# Side-chain replacements in a nanobody against a DUF4286 protein

Target, a DUF4286 domain-containing protein from Flavobacteriaceae: MVIYNVTSNMSQSLEAEWLEWTREHIAQVLGTGLFMDARLTKVLVEEEDSSSTYSIQYKASSRESLDLYYEKYAPSLRKLAYDKFGETVLSFRTELEVIDEYRVHPNLN

Starting nanobody: QLQLVESGGGLVQAGGSMRLSCAASRNIVFMLLGWHRQAPGKQRELVAKILDDQKYYADSVKGRFTISRDNTKNTVYLQMNSLKVEDTAVYYCAALDFSAAKFYWGQGTQVTVSS

Folding the sequences together gives this model.
Amino acid sequence: MVIYNVTSNMSQSLEAEWLEWTREHIAQVLGTGLFMDARLTKVLVEEEDSSSTYSIQYKASSRESLDLYYEKYAPSLRKLAYDKFGETVLSFRTELEVIDEYRVHPNLN
Amino acid sequence: QLQLVESGGGLVQAGGSMRLSCAASRNIVFMLLGWHRQAPGKQRELVAKILDDQKYYADSVKGRFTISRDNTKNTVYLQMNSLKVEDTAVYYCAALDFSAAKFYWGQGTQVTVSS
Repeated sequence: MVIYNVTSNMSQSLEAEWLEWTREHIAQVLGTGLFMDARLTKVLVEEEDSSSTYSIQYKASSRESLDLYYEKYAPSLRKLAYDKFGETVLSFRTELEVIDEYRVHPNLN
Repeated sequence: QLQLVESGGGLVQAGGSMRLSCAASRNIVFMLLGWHRQAPGKQRELVAKILDDQKYYADSVKGRFTISRDNTKNTVYLQMNSLKVEDTAVYYCAALDFSAAKFYWGQGTQVTVSS
């Protein structure tokens, strides 16, 4: 399982518009059928440059699914983002492989 | 803790060029890095920022200034060309460290552009 993580930074004046747009964008990415889910998160930091930062974790079911996304869908979907926001939204993309998962035990009655 | 140290400022004639450097005390790979400036009597303003290989410039400097980074040297640069008197300011390096969720400022370097 591979996590495709996209971190985006924008001015606070664009934050509401970007959030509205990105919810639709996430739906388009999930609509490819190549990801199991996505999580939209805000980076909790006091940004003294009046910016905001968000991270989206897309969970790809396999390396092959993510490769197919890059081949078939990423060029057009990234172009839609660039056409809307250009350089006013800066993004950083990383890939994370899930090695192990850990969880707490349920409470017993 | 992150320390940011600017260097390369000084006096330059209008139309000239200058390169600012900002040395970080640790790895900058997962950081958003930027340059801000504050002219006398004005509020601090964003000049440029860089995240990975993506760059943003304020309209007042677009086409004249170039931000870049060297992750192997933990350093971010601002190449300033075609300098104008209105570029006179204290220039501050800034970093947003996503892993620590903290924003850091350098102490600043003075740039003075004479006519």

The site had two parts. Target strands carrying Thr7, Asn9, Thr53 and Leu90 to Phe92 met the binder's CDR loops, while a target loop with Val45 and an acidic run, Glu46 to Asp49, met CDR3 and the framework.

Numbering is sequential along each chain and follows no antibody scheme. Every structure and outcome here was computed, and none was confirmed by experiment. The starting nanobody was the first reference, meaning the best design so far.

## Q54G and F103L

Binder Gln54 in CDR2 hydrogen-bonded to the backbone of target Ser91, and Phe103 in CDR3 lay against target Glu47 to Asp49. The takeaway was that predicted binding deteriorated. Both new residues only grazed the target, and binder Trp105 lost its hydrogen bond to target Glu48. Loosening both parts of the site probably outweighed a new salt bridge from binder Lys49 to target Asp49.

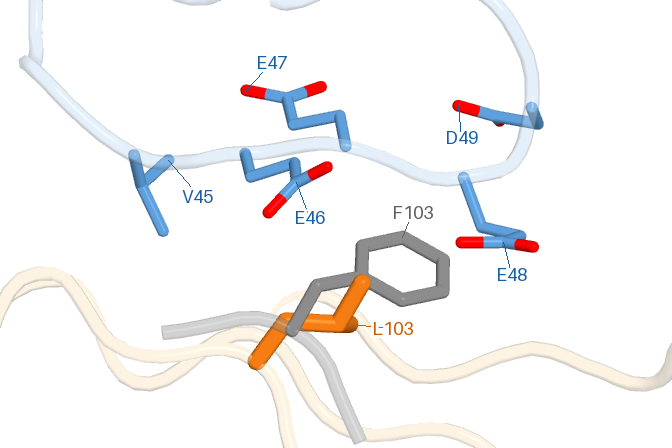
F103L beside target Val45 to Asp49, with the old side chain gray, the new one orange and target residues blue. Each close-up shows one of several predicted models, with close polar atoms joined by dashes; only those that persist from model to model count as bonds in the text.

## F30Y and F98V

Binder Phe30 in CDR1 rested on target Phe92, and Phe98 in CDR3 on target Thr7 and Thr53. The variant was likely on par with the reference and was not kept. Tyr30 added target Thr94, while Val98 traded target Thr53 for Val43, suggesting that position 98 did not need a ring.

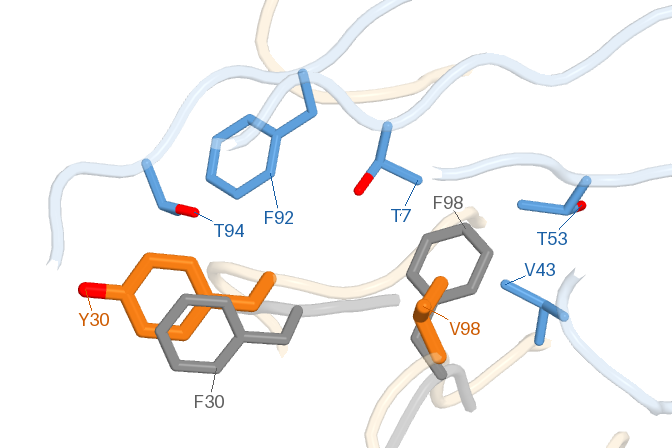
F98V and F30Y with target Thr7, Val43, Thr53, Phe92 and Thr94.

## V29L, L51M, A101W and F103R

Binder Val29 brushed target Phe92, and Ala101 target Leu44 and Val45. Binder Leu51 covered target Leu90 to Phe92, and Phe103 the acidic run. These replacements left a far weaker predicted binder, with no reliable placement. Arginine's charge might seem suited to the acidic loop, but no contacts were available to show what failed.

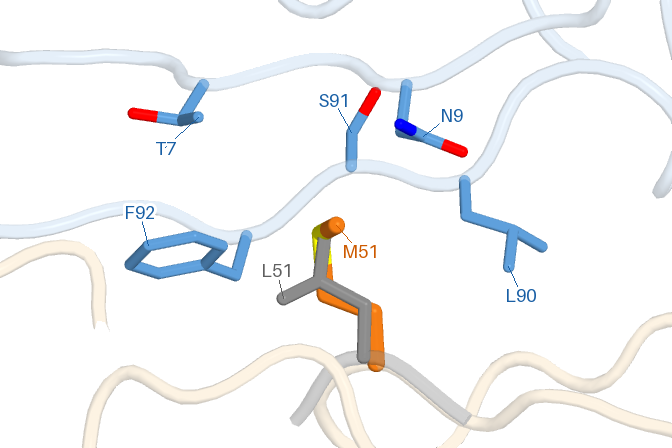
L51M with target Thr7, Asn9 and Leu90 to Phe92.

## L51W, Q54N, K55T and F103Y

Binder Leu51 and Gln54 met the strand around target Ser91, Lys55 skimmed target Glu87 and Leu90, and Phe103 lined the acidic loop. As a result of these replacements, modelled affinity decreased. Trp51 spread across the strands and Asn54 kept the hydrogen bond, but Tyr103 packed only against target Glu47. Reduced loop contact may have offset the broader strand coverage.

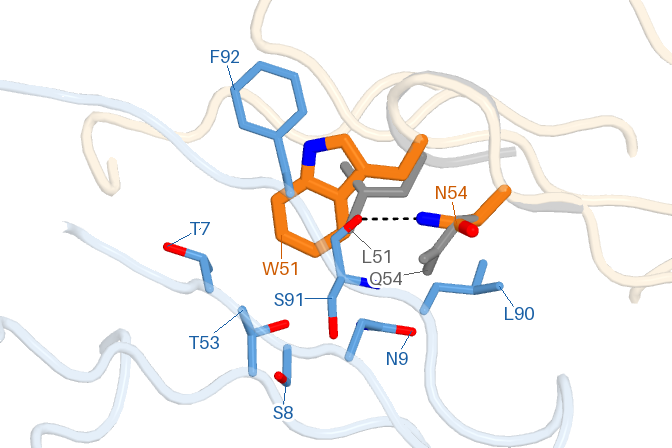
L51W and Q54N with target Thr7 to Asn9, Thr53 and Leu90 to Phe92.

## K55T, Y56F, F98V and F103R

Binder Lys55 lay near target Glu87, Tyr56 against target Thr88 and Leu90, Phe98 against target Thr7 and Thr53, and Phe103 along the acidic loop. This variant was expected to bind far less tightly than the reference. No dependable pose emerged, as with the earlier F103R variant, although the arginine was never tested alone.

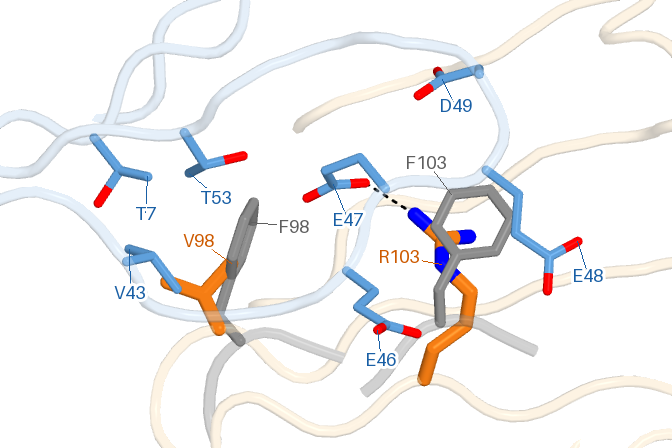
F103R and F98V with target Thr7, Val43, Glu46 to Asp49 and Thr53.

## V29W and A101W

Binder Val29 scarcely reached target Phe92, and Ala101 only skirted target Leu44 and Val45. With both enlarged, computed binding deteriorated. Trp101 settled on target Val43 and Val45, but Trp29 found no steady partner and binder Tyr56 lost target Leu90. Bulk at the edges apparently cost more than it added.

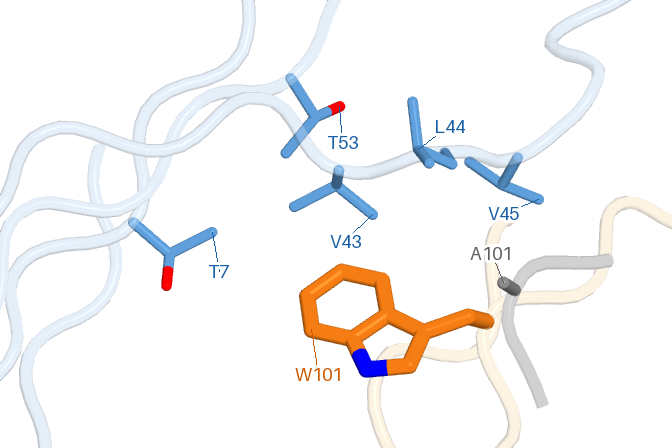
A101W with target Thr7, Val43 to Val45 and Thr53.

## L32Y and D52W

Binder Leu32 in CDR1 touched target Asn9, and Asp52 in CDR2 touched target Phe92. The pair likely made a far poorer binder than the reference. Its placement was uncertain, so crowding of the strands by the larger rings remained a guess.

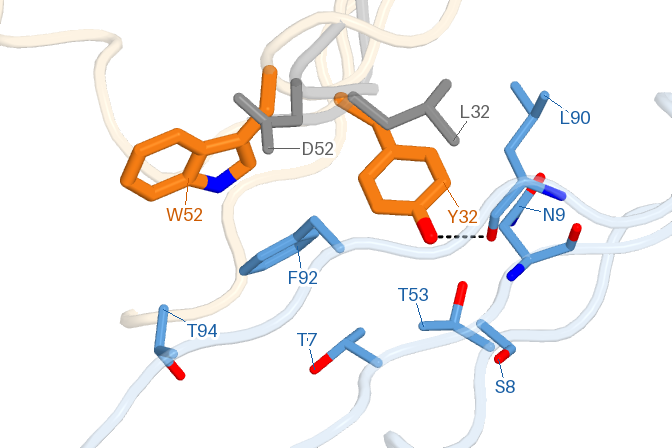
L32Y and D52W with target residues including Asn9, Leu90 and Phe92.

## L96W and F103V

In CDR3, Leu96 lay against target Val45 and Glu47, and Phe103 against target Glu47 to Asp49. The replacements left the nanobody a much weaker binder in the prediction. No trustworthy complex formed, perhaps because moving bulk from position 103 to 96 spoiled the fit to the loop.

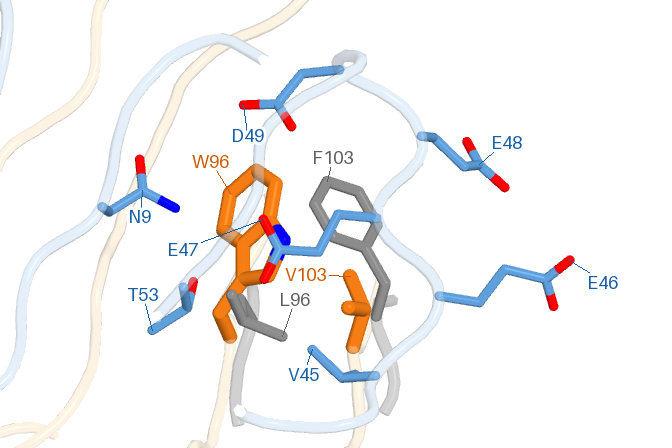
L96W and F103V with target Asn9, Val45 to Asp49 and Thr53.

## F30Y, L51F, D52L and A101V

Binder Phe30, Leu51 and Asp52 all touched target Phe92, while Ala101 brushed target Leu44 and Val45. Predicted affinity fell sharply as a result of these replacements. The pose was too uncertain to explain why, though this variant and the D52W variant both lacked the binder's Asp52.

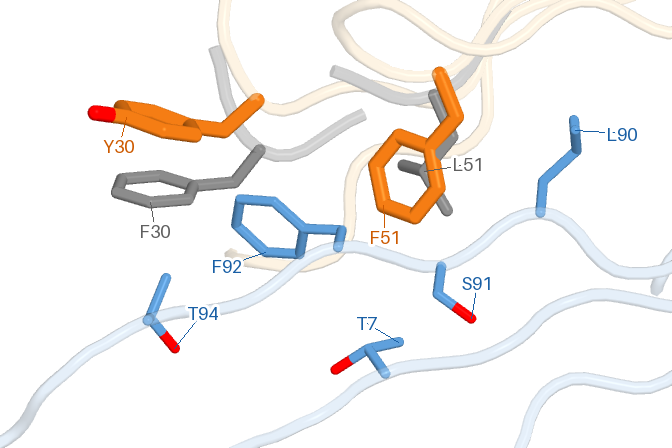
L51F and F30Y with target Thr7, Leu90 to Phe92 and Thr94.

## K55R and F98Y

Binder Lys55 grazed target Glu87 and Leu90, and Phe98 rested on target Thr7 and Thr53. The variant was expected to bind about as well as the reference, which stayed unchanged. Arg55 remained peripheral. Tyr98 hydrogen-bonded to target Thr53 and exchanged target Thr7 for Val43, apparently an even trade.

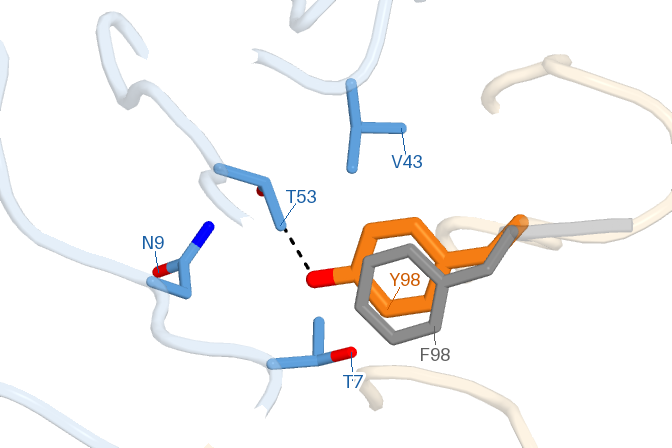
F98Y with target Thr7, Asn9, Val43 and Thr53.

## V29Y, L51I, Q54S and F103I

Binder Val29, Leu51 and Gln54 lay along the target's Leu90 to Phe92 strand, and binder Phe103 along the acidic loop. The upshot was poorer predicted binding. Ile51 and Ser54 both lost target Ser91. Ile103 still met the loop, but framework His36 and Trp105 lost their contacts there, so losses on both sides probably contributed.

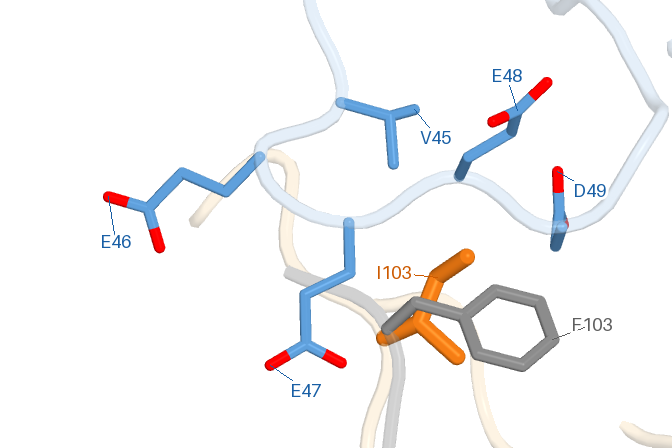
F103I with target Val45 to Asp49.

## F30D, Q54L, L96Y and F103Y

Binder Phe30 touched target Phe92, Gln54 bonded to target Ser91, and binder Leu96 and Phe103 shared target Glu47. This combination was likely a far poorer binder than the reference. It could not be placed reliably; a charge beside the target's Phe92 ring and crowding at binder position 96 were both plausible causes.

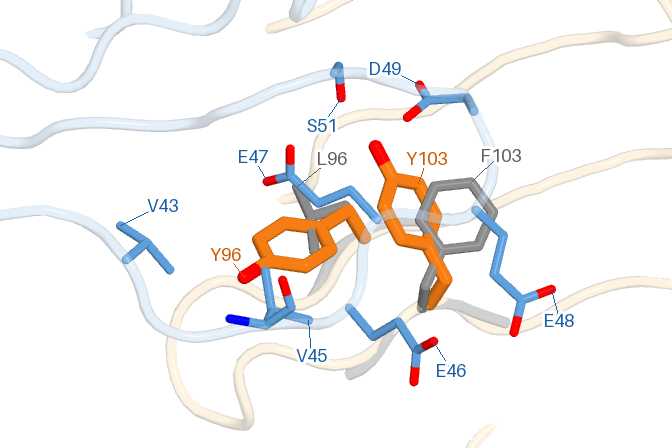
F103Y and L96Y laid onto the reference pose, with target Val43, Val45 to Asp49 and Ser51.

## L51W, Q54G, K55T and F98V

Binder Leu51 covered target Leu90 to Phe92, Gln54 bonded to target Ser91, Lys55 skimmed target Glu87 and Leu90, and Phe98 met target Thr7 and Thr53. These replacements left a stronger predicted binder, and all four entered the reference.

Trp51 spanned target Thr7 to Asn9 and Leu90 to Phe92, its broad, flat ring suiting a face made of strands. Val98 met target Thr7 and Val43, while Gly54 and Thr55 hardly touched the target. The binder's unchanged Asp53 now packed against target Leu90 and hydrogen-bonded to the backbone of target Ser91, partly through its own backbone. Glycine's flexibility may have allowed this, but only in context, since Q54G and L51W had each appeared in a poorer variant.

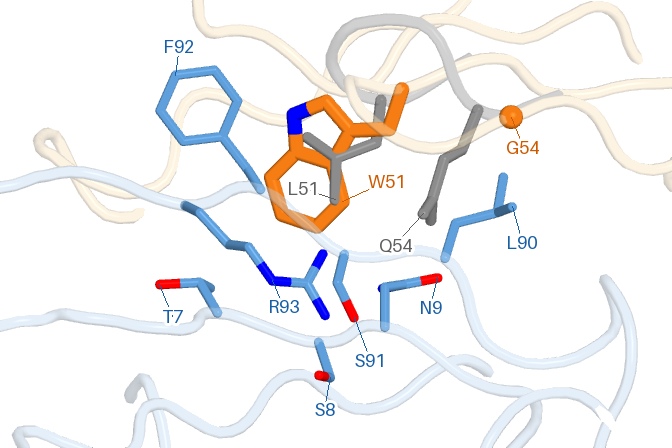
L51W and Q54G with target Thr7 to Asn9 and Leu90 to Arg93.

## K49F and W51Q

Binder Lys49 hydrogen-bonded to target Asn9 and leaned on target Leu90, while Trp51 bridged the same strands. With both replaced, computed affinity dropped steeply. No credible pose remained. Phenylalanine cannot supply that hydrogen bond and glutamine offers less surface than tryptophan, so either loss could have mattered.

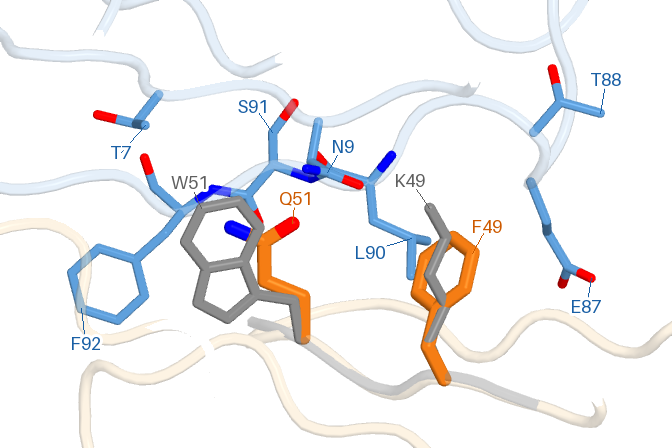
W51Q and K49F laid onto the reference pose, with target residues including Thr7, Asn9 and Leu90 to Phe92.

## L96I and V98W

Binder Leu96 contacted target Val45, Glu47 and Thr53, and Val98 contacted target Thr7 and Val43. The variant was expected to bind much less tightly than the reference. Ile96 kept only target Val45, and Trp98 swapped target Thr7 for Thr53. Binder Asp53 also lost target Leu90 and a hydrogen bond to target Ser91, suggesting that reshaping CDR3 disturbed the seating of CDR2.

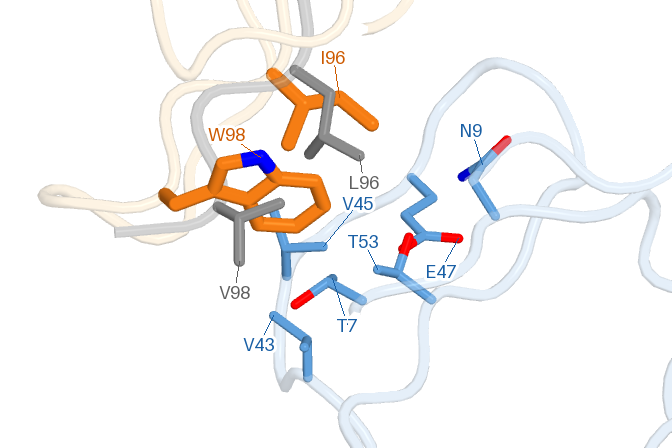
V98W and L96I with target Thr7, Asn9, Val43, Val45, Glu47 and Thr53.

## F30Y and F103L

Binder Phe30 still rested on target Phe92, and Phe103 on target Glu47 to Asp49. The takeaway was that predicted binding improved, and both replacements were carried forward.

Tyr30 stayed on target Phe92. Leu103 packed against target Glu47 and Asp49 and made a backbone hydrogen bond to that glutamate, which also gained a salt bridge from binder Lys102. These gains apparently outweighed loop contacts lost by binder His36, Leu96 and Trp105. The smaller leucine may have let CDR3 approach the loop, though F103L had not produced these bonds when paired with Q54G alone.

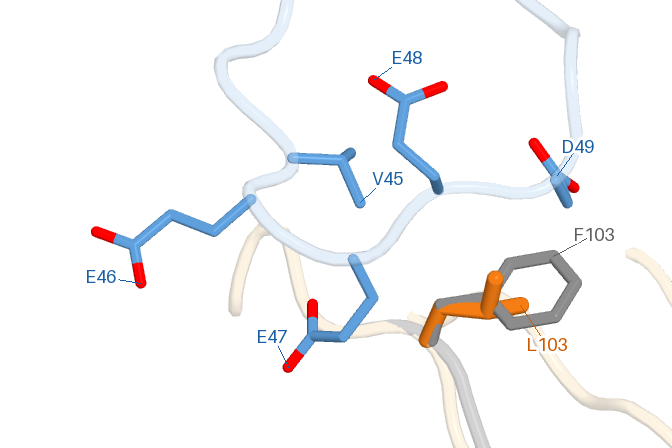
F103L with target Val45 to Asp49.

## W51S, D53M, T55L and L96Y

Binder Trp51 spanned the strands, Asp53 bonded to target Ser91, Thr55 grazed target Glu87 and Leu90, and Leu96 met target Val45 and Thr53. The replacements left a far weaker predicted binder, without a dependable pose. Stripping CDR2 of its large ring and polar anchor was a likely cause, though L96Y could also have contributed.

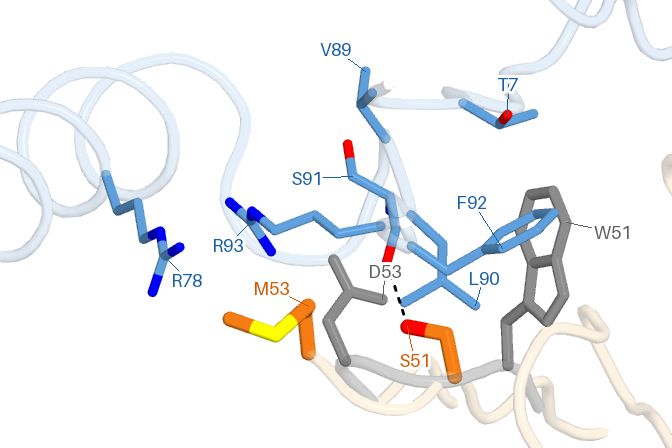
W51S and D53M with target Thr7, Arg78 and Val89 to Arg93.

## The final design

The best design carried F30Y, L51W, Q54G, K55T, F98V and F103L. It was predicted to bind far better than the start, with a confidently modelled interface.

Final nanobody: QLQLVESGGGLVQAGGSMRLSCAASRNIVYMLLGWHRQAPGKQRELVAKIWDDGTYYADSVKGRFTISRDNTKNTVYLQMNSLKVEDTAVYYCAALDVSAAKLYWGQGTQVTVSS

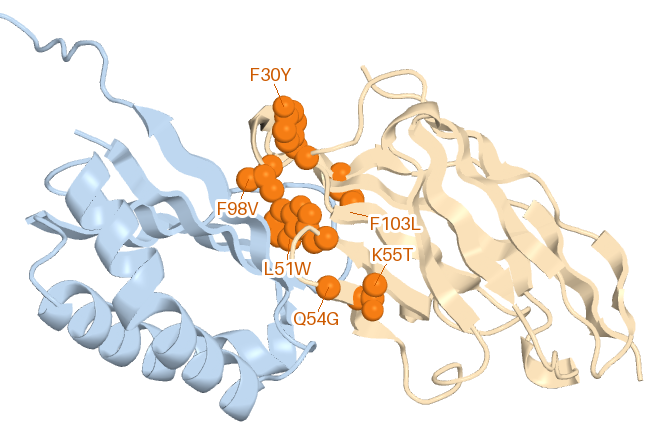
The final complex, with the target pale blue, the binder pale orange and side chains changed from the start as orange spheres.

## What the target wants from a binder

On the strands, the predictions favored a broad aromatic at binder position 51, with Trp51 accompanied by Gly54, Thr55 and compact Val98. That combination had binder Asp53 bonded to the backbone of target Ser91. It retained binder Lys49 as a hydrogen-bond donor to target Asn9, and a ring at position 30 against target Phe92.

At the acidic loop, they favored binder Leu96 on target Val45, with aliphatic Leu103 and positively charged Lys102 engaging target Glu47.

They disfavored variants with arginine at binder position 103, bulkier residues at 29, 32, 52 or 101, or a replacement for Leu96. Every replacement was made alongside others, so these preferences apply to combinations and remain tentative for any single residue.